The starting design is a 122-residue nanobody that lies across helices and a strand of its target, a muconolactone isomerase domain-containing protein from Bacteroidota.

Target sequence: MNRIAVITTKYASNYPDVDFEALKQKEIPMVMKWKEEGIIENFFVRTDANGAMLFFKDMEMEQVANKIESLPFFPYLEKVEYIDLNKIF

Starting nanobody: EVQLVESGGGLVQPGGSLTLSCAASGSISRVSNMAWYRQAPGKKRELVAGIDSGGSTKYMDSVKGRFTISRDNAKNSVYLQMNSLRAEDTAVYYCAARVWLAGPASALVRYWGQGTLVTVSS

Predicted starting complex, target first:
């Protein structure tokens, strides 16, 4: 089974004028729609809030990257990595 | 590791022109999408123009007809030709590139440049 891990890094202190809570409220419905469509298996946020991990199912890496680039947080993500994975269990 | 280096920013009068350049270097297998973003003081960082690996382009509405994005795949470089510049185009311009890293594992990573300042003022 194919999975793509998306690993994001953000340092909100670098963007003091950005209302990340407002961006979060716009982003949540978009990600929830992807979960309802069955294309995301897991979504984790770092305990320090400086990043996230999303696990996409049965998609091509460039398609996943295009979806991530549509998110409100994307312009403020310092790093985004996409890693192809085989699910073992 | 990959670095993006921008150049070509500066001070220009309204109606003037500038060309921004950005080169990706490092452990690169190939470059996927490339783009220019900008951020003015007190404003959101916004996509100005993007170009995919096949050369298909997209532009924000306010720059259509004035700006042209292009790429040179042999040099892993992207360019932004900016014509008919206006005061509202004043911003720090950031290069962005999605890069397939060299090596045995499939890894795609998006990088930013450090930015180049464009000031449009009389």
């Amino acid at each position: 089974m194919n999975r793509i891990a998306v690993i994001t890094t953000k340092y909100a202190s670098n963007y003091p004028d950005v209302d990340f809570e407002a961006l979060k409220q716009k982003e949540i419905p978009m990600v929830m729609k992807w979960k309802e469509e069955g294309i995301i298996e897991n979504f984790f946020v770092r305990t320090d809030a400086n990043g996230a991990m999303l696990f996409f199912k049965d998609m091509e890496m460039e398609q996943v990257a295009n979806k991530i680039e549509s998110l409100p947080f994307f312009p403020y993500l310092e790093k985004v990595e996409y890693i192809d994975l085989n699910k073992i269990f | 590791e990959v670095q993006l280096v921008e150049s070509g920013g500066g001070l220009v009068q309204p109606g003037g022109s500038l060309t921004l350049s950005c080169a990706a270097s490092g452990s690169i297998s190939r470059v996927s999408n490339m783009a220019w973003y900008r951020q003015a003081p007190g404003k959101k960082r916004e996509l100005v123009a993007g170009i995919d690996s096949g050369g298909s382009t997209k532009y924000m509405d306010s720059v259509k007809g004035r700006f042209t994005i292009s790429r040179d795949n042999a040099k892993n470089s992207v360019y932004l030709q900016m014509n008919s510049l206006r005061a509202e185009d004043t911003a720090v311009y950031y290069c962005a590139a999605r890069v397939w890293l060299a090596g045995p594992a499939s890894a795609l990573v998006r990088y930013w440049g450090q930015g180049t300042l464009v000031t449009v003022s009389s």

All structures here are computed predictions, and all outcomes come from assessing their interfaces rather than from measurement. Residues are numbered sequentially along each chain, not by an antibody scheme.

The nanobody's CDR3 loop supplies most of the contacts. Its L108 and R110 form backbone hydrogen bonds with Y82 and V80 of the target strand, while its R98 and W100 meet the target helix running through M61, E62 and E69. From CDR1, S32 also reaches target E62. Framework residues Y37, R45 and W112 cover the target's F74, P75 and Y76.

Each variant is made from the best design so far, called the template, and is compared with it. Replacements are always in the nanobody.

## Variant 1: L108M

In CDR3, L108 rests against target Y82 as well as bonding to its backbone. With methionine here, the design ranks higher and becomes the template. M108 keeps both contacts and adds target M61 and E62, while nanobody S106 gains a backbone hydrogen bond to target D84. The longer, flexible side chain probably fits better between strand and helix.

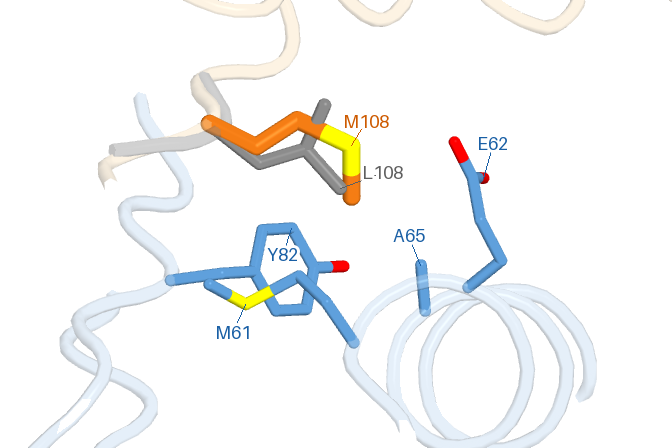
L108M beside target M61, E62, A65 and Y82, with the old side chain gray, the new one orange and target residues blue. In every panel, a dashed line is a polar contact in that particular model; the text counts only contacts that most of the models share.

## Variant 2: S32D and M108L

S32 hydrogen-bonds to target E62, and M108 touches target M61, E62 and Y82. Introducing aspartate and restoring leucine is predicted to be very harmful. D32 puts a negative charge beside target E62, which loses its bonds to nanobody R98 and W100, and the backbone bond to target D84 also goes. Repulsion likely compounds the cost of giving up methionine.

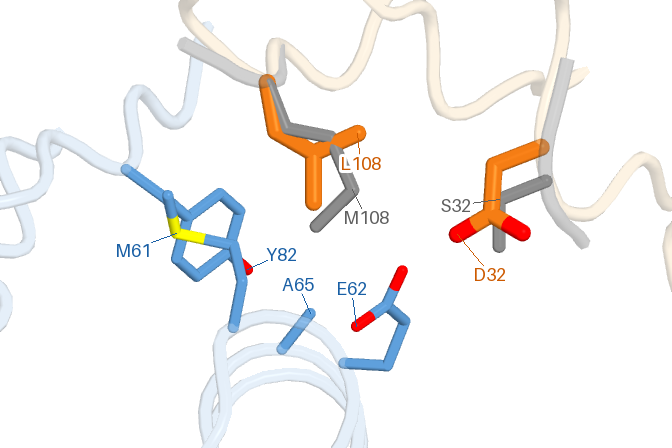
S32D and M108L with target M61, E62, A65 and Y82.

## Variant 3: S32V and S106T

Two serines change: S32, bonded to target E62, and CDR3's S106, whose backbone pairs with target D84. The variant ranks far lower. No reliable binding arrangement emerges, so contacts cannot show which replacement is responsible, although valine lacks the hydroxyl that serine offers the glutamate.

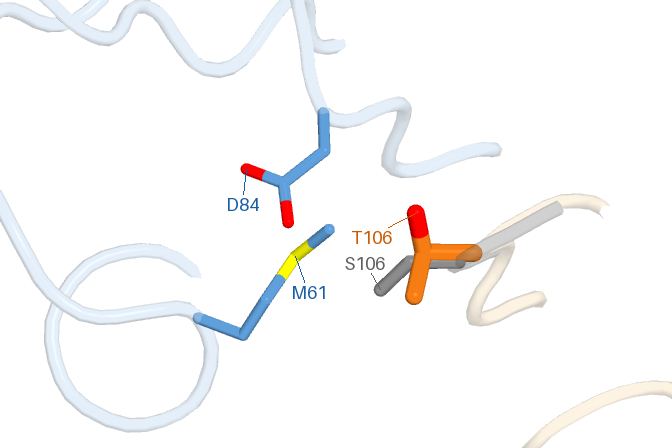
S106T with target M61 and D84.

## Variant 4: R98Q

R98 forms salt bridges with the target helix at E62 and E69, hydrogen-bonds to its N66 and touches its A65. Glutamine ranks lower. The nanobody adopts a different pose, with Q98 against target F74 and P75 and bonded to the target backbone at F74 and L77. Arginine's positive charge may help hold the loop on the acidic helix.

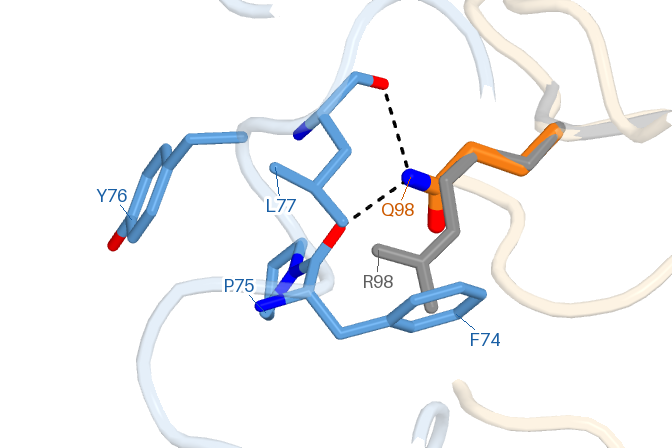
R98Q with target F74, P75, Y76 and L77, the old nanobody overlaid on the new pose.

## Variant 5: R98I and R110T

R98 bridges target E62 and E69, while R110 lies against target F74 and V80 and bonds to the backbone of L77. Replacing both is predicted to be harmful. I98 touches target E69 without a salt bridge, and T110 keeps the old contacts except L77. Nanobody N33 gains bonds to target N66 and E69, but the bonds from W100 to target E62 and from S106 to target D84 disappear. Lost charge pairing is a plausible cause, though the two effects are not separated.

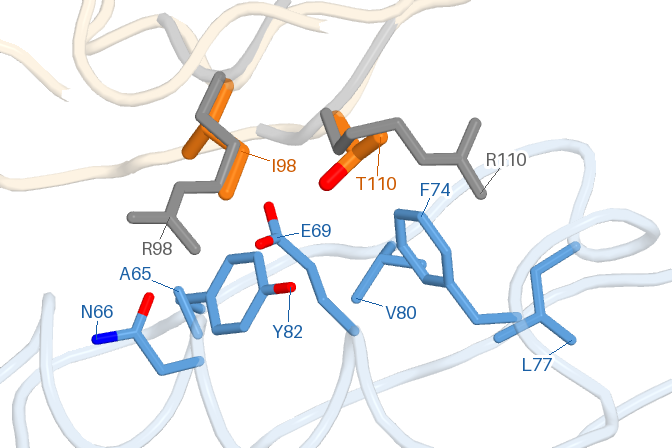
R98I and R110T among target A65, N66, E69, F74, L77, V80 and Y82.

## Variant 6: M108F

M108 sits between the target's M61, E62 and Y82. Phenylalanine in its place ranks far lower, and the nanobody can no longer be placed with confidence. Both side chains are hydrophobic, so the likely difficulty is shape: a rigid ring may not fit where a flexible chain does.

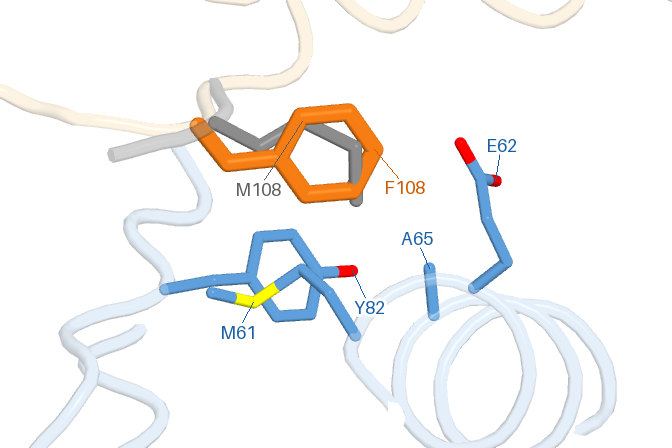
M108F with target M61, E62, A65 and Y82.

## Variant 7: W100R

W100, in CDR3, covers target M61 and E62 and hydrogen-bonds to the latter. Arginine is predicted to be very harmful. R100 retains only the contact with M61, and the backbone bond to target D84 is lost. No salt bridge forms despite the nearby glutamate, suggesting that a broad ring matters more here than opposite charge.

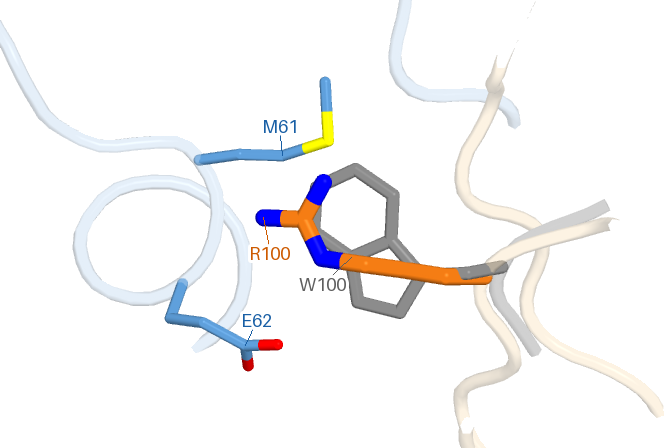
W100R beside target M61 and E62.

## Variant 8: W100Y and R110A

W100 contacts target M61 and E62, and R110 contacts target F74, L77 and V80. With tyrosine and alanine, the design ranks higher, and both enter the template. Y100 preserves the packing and hydrogen bond with a smaller ring. A110 keeps just the backbone bond to target V80, while nanobody W112 gains contact with target F74. Arginine thus appears dispensable at 110, but this comparison alone cannot assign the gain.

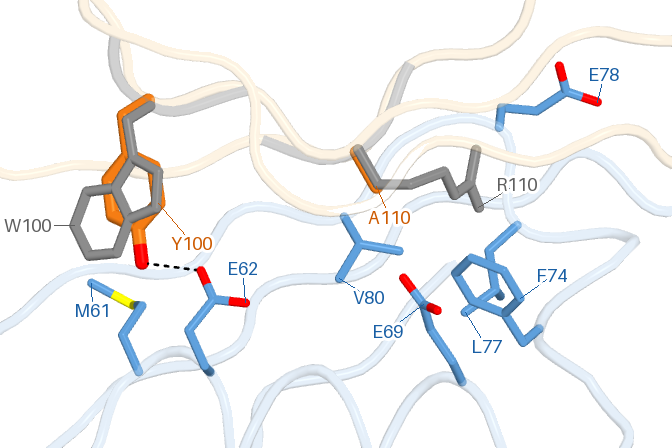
W100Y and R110A with target M61, E62, E69, F74, L77, E78 and V80.

## Variant 9: A107M and M108N

In CDR3, A107 only grazes target Y82, whereas M108 now rests against target M61 and Y82. The double replacement ranks far lower and yields no dependable model of the complex. Short, polar asparagine may suit methionine's hydrophobic surroundings poorly, though added bulk at 107 could also contribute.

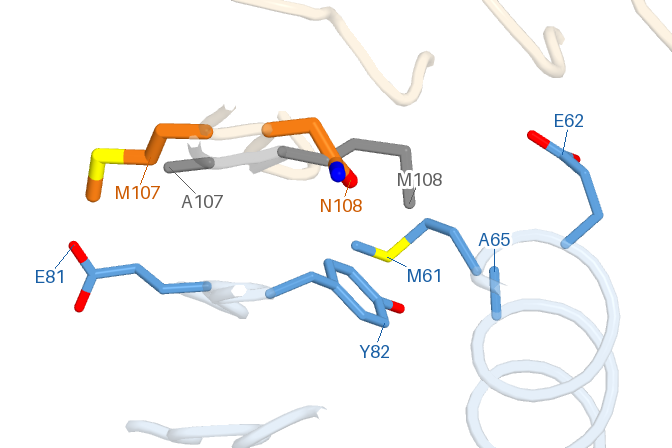
A107M and M108N with target M61, E62, A65, E81 and Y82.

## Variant 10: S106R

S106 meets target D84 through a backbone hydrogen bond. Arginine is predicted to be harmless but no improvement, so the template keeps serine. R106 retains that bond and adds packing and a salt bridge with D84. The cost of ordering and partly dehydrating a long, charged side chain may cancel the benefit.

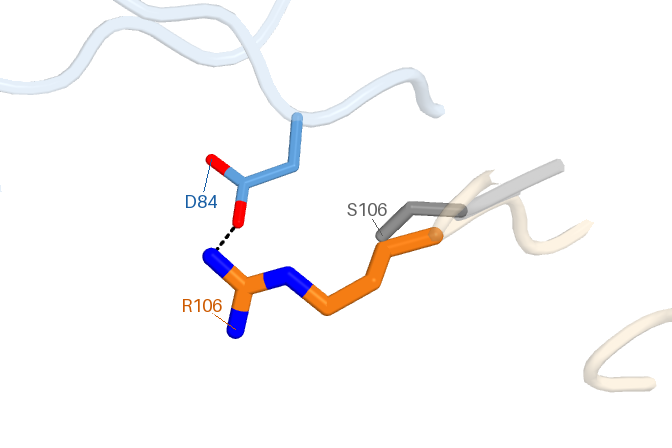
S106R beside target D84.

## Variant 11: Y100L

Y100 lies over target M61 and E62 and hydrogen-bonds to the glutamate. Leucine sends the design far down the ranking. L100 makes no consistent contact with the target, and nanobody S106 loses its bond to target D84. Hydrophobicity alone seems insufficient without the ring's reach and its hydrogen-bond donor.

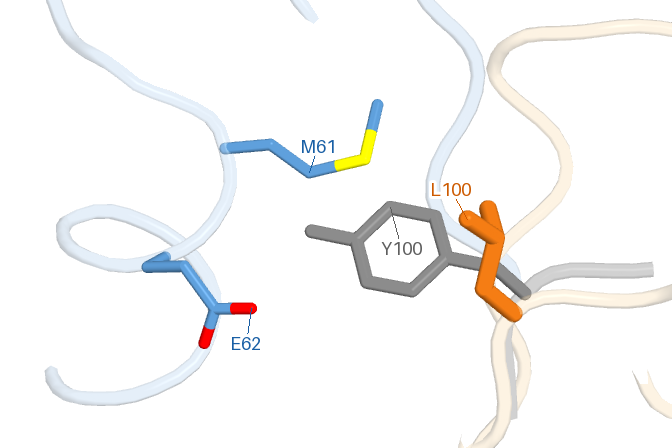
Y100L beside target M61 and E62.

## Variant 12: S32N and M108Y

S32 bonds to target E62, and M108 touches target M61 and Y82. Enlarging both is predicted to be very harmful, leaving the nanobody's placement uncertain. The result with phenylalanine suggests that a ring at 108 could be enough to explain this, and the effect of N32 remains unknown.

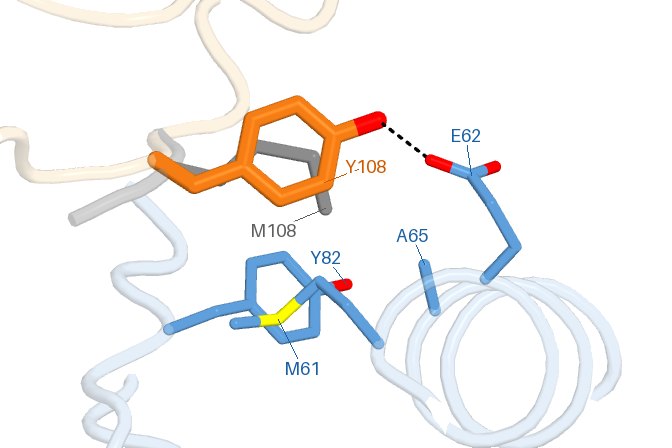
M108Y with target M61, E62, A65 and Y82.

## Variant 13: Y100W

Y100, which contacts target M61 and E62, returns to tryptophan while A110 stays. This variant ranks lower. W100 still touches M61 and hydrogen-bonds to E62, but no longer lies closely against that glutamate. The comparison isolates an advantage for tyrosine in this template, perhaps because its smaller ring seats better on the helix.

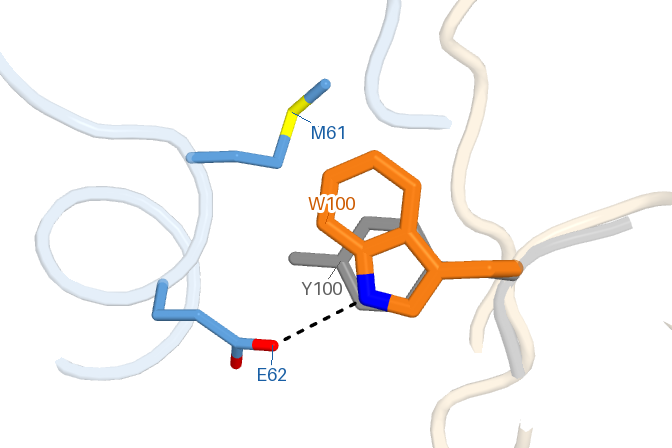
Y100W beside target M61 and E62.

## Variant 14: S32K

Lysine replaces the small CDR1 serine that bonds to target E62. The design ranks far lower, with no trustworthy pose to inspect. Because the new charge should complement glutamate, size is the likelier problem. That inference fits the other replacements at 32, all larger than serine, although each came with a second change.

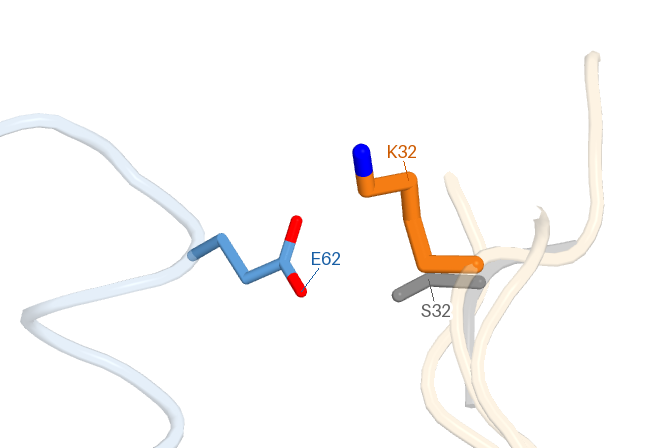
S32K beside target E62.

## Variant 15: R98Q and Y100D

R98 pairs with target E62 and E69, and Y100 covers target M61 and E62. Together, the replacements are predicted to be harmful. Q98 hydrogen-bonds to target E69 and Y82, and nanobody N33 to target N66 and E69, but D100 finds no stable partner. Contacts with target K79, E81 and D84 are lost. A more negative loop probably suits the acidic helix poorly, though the contacts do not explain why the penalty is milder than for Y100L alone.

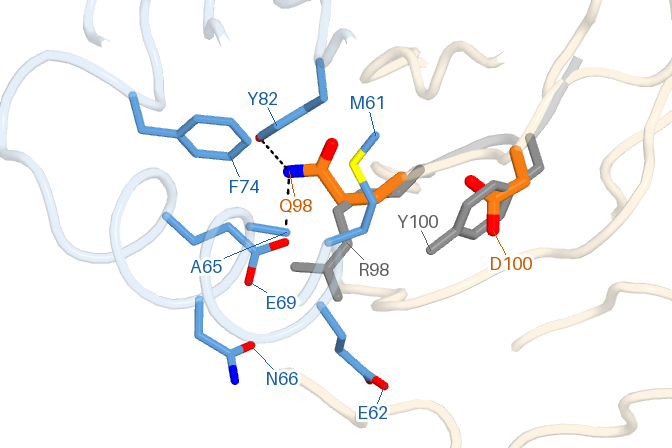
R98Q and Y100D among target M61, E62, A65, N66, E69, F74 and Y82.

## Variant 16: A107T and A110Y

A107 brushes target Y82, and A110 offers only its backbone bond to target V80. The variant ranks higher, and both replacements pass into the template. T107 remains peripheral, whereas Y110 keeps the backbone bond and settles against target E69 and F74. Nanobody R98 gives up its packing against E69 but retains the salt bridge. The surface covered by the new ring probably helps, although a contribution from threonine cannot be excluded.

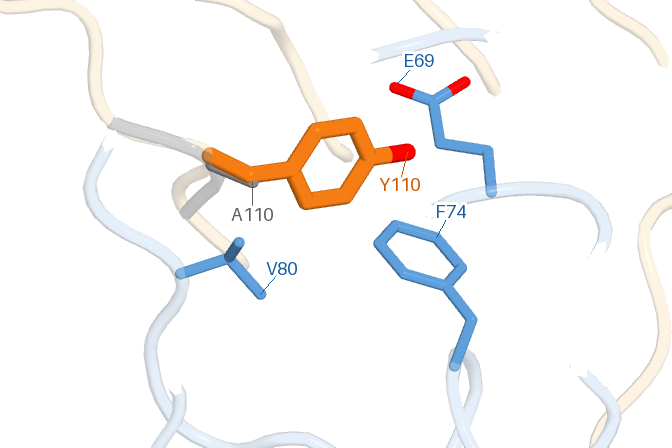
A110Y with target E69, F74 and V80.

## Variant 17: R98V and M108V

R98 bonds to target E62, N66 and E69, while M108 spans target M61 and Y82. Valine at both positions ranks far lower, and the prediction settles on no convincing complex. Short, branched side chains presumably supply neither the charge nor the reach of the originals, but their separate costs are unknown.

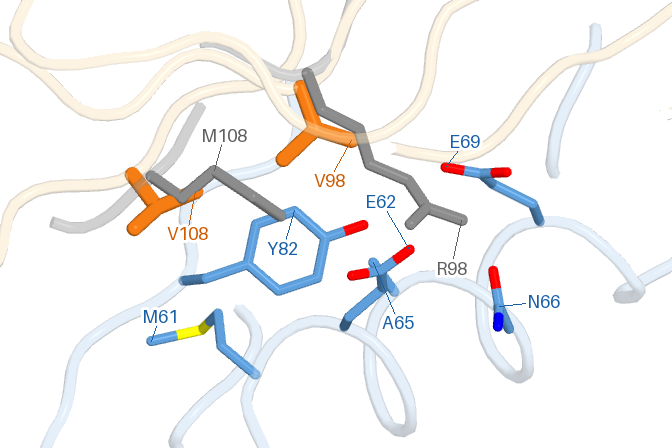
R98V and M108V among target M61, E62, A65, N66, E69 and Y82.

## What the predictions favor

The best design is variant 16, which ranks far higher than the start and has a confidently predicted interface. It differs from the start by W100Y, A107T, L108M and R110Y.

Final nanobody: EVQLVESGGGLVQPGGSLTLSCAASGSISRVSNMAWYRQAPGKKRELVAGIDSGGSTKYMDSVKGRFTISRDNAKNSVYLQMNSLRAEDTAVYYCAARVYLAGPASTMVYYWGQGTLVTVSS

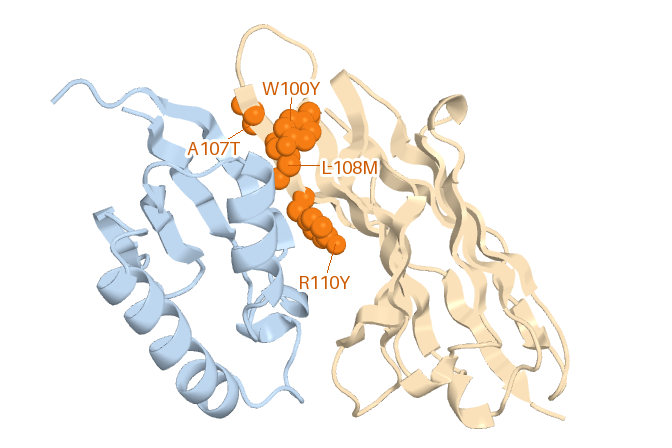
The final complex, with the target pale blue, the nanobody pale orange and side chains that differ from the start as orange spheres.

The predictions favor a CDR3 that pairs its backbone with the target strand, joining positions 106, 108 and 110 to target D84, Y82 and V80, with V109 against target K79 and E81. At 108 they prefer flexible, hydrophobic methionine to leucine. Position 110 is more tolerant, and the best design has a tyrosine there that reaches target E69 and F74, accompanied by threonine at 107. Alongside, framework Y37, R45 and W112 cover the target patch from F74 to Y76, though no variant tests them.

On the target's acidic helix, the favored nanobody residues are a small serine at 32, a positive arginine at 98 and an aromatic hydrogen-bond donor at 100, preferably tyrosine. All three converge on target E62, and the arginine also engages target N66 and E69.

The predictions argue against larger or charged residues at 32, neutral ones at 98, nonaromatic ones at 100, and rings or, less certainly, short side chains at 108. They also give no general reward for positive charge near this target's acidic residues: adding it ranks far lower at 32 and 100, and about the same at 106. Charge appears to help only where the side chain also fits the site.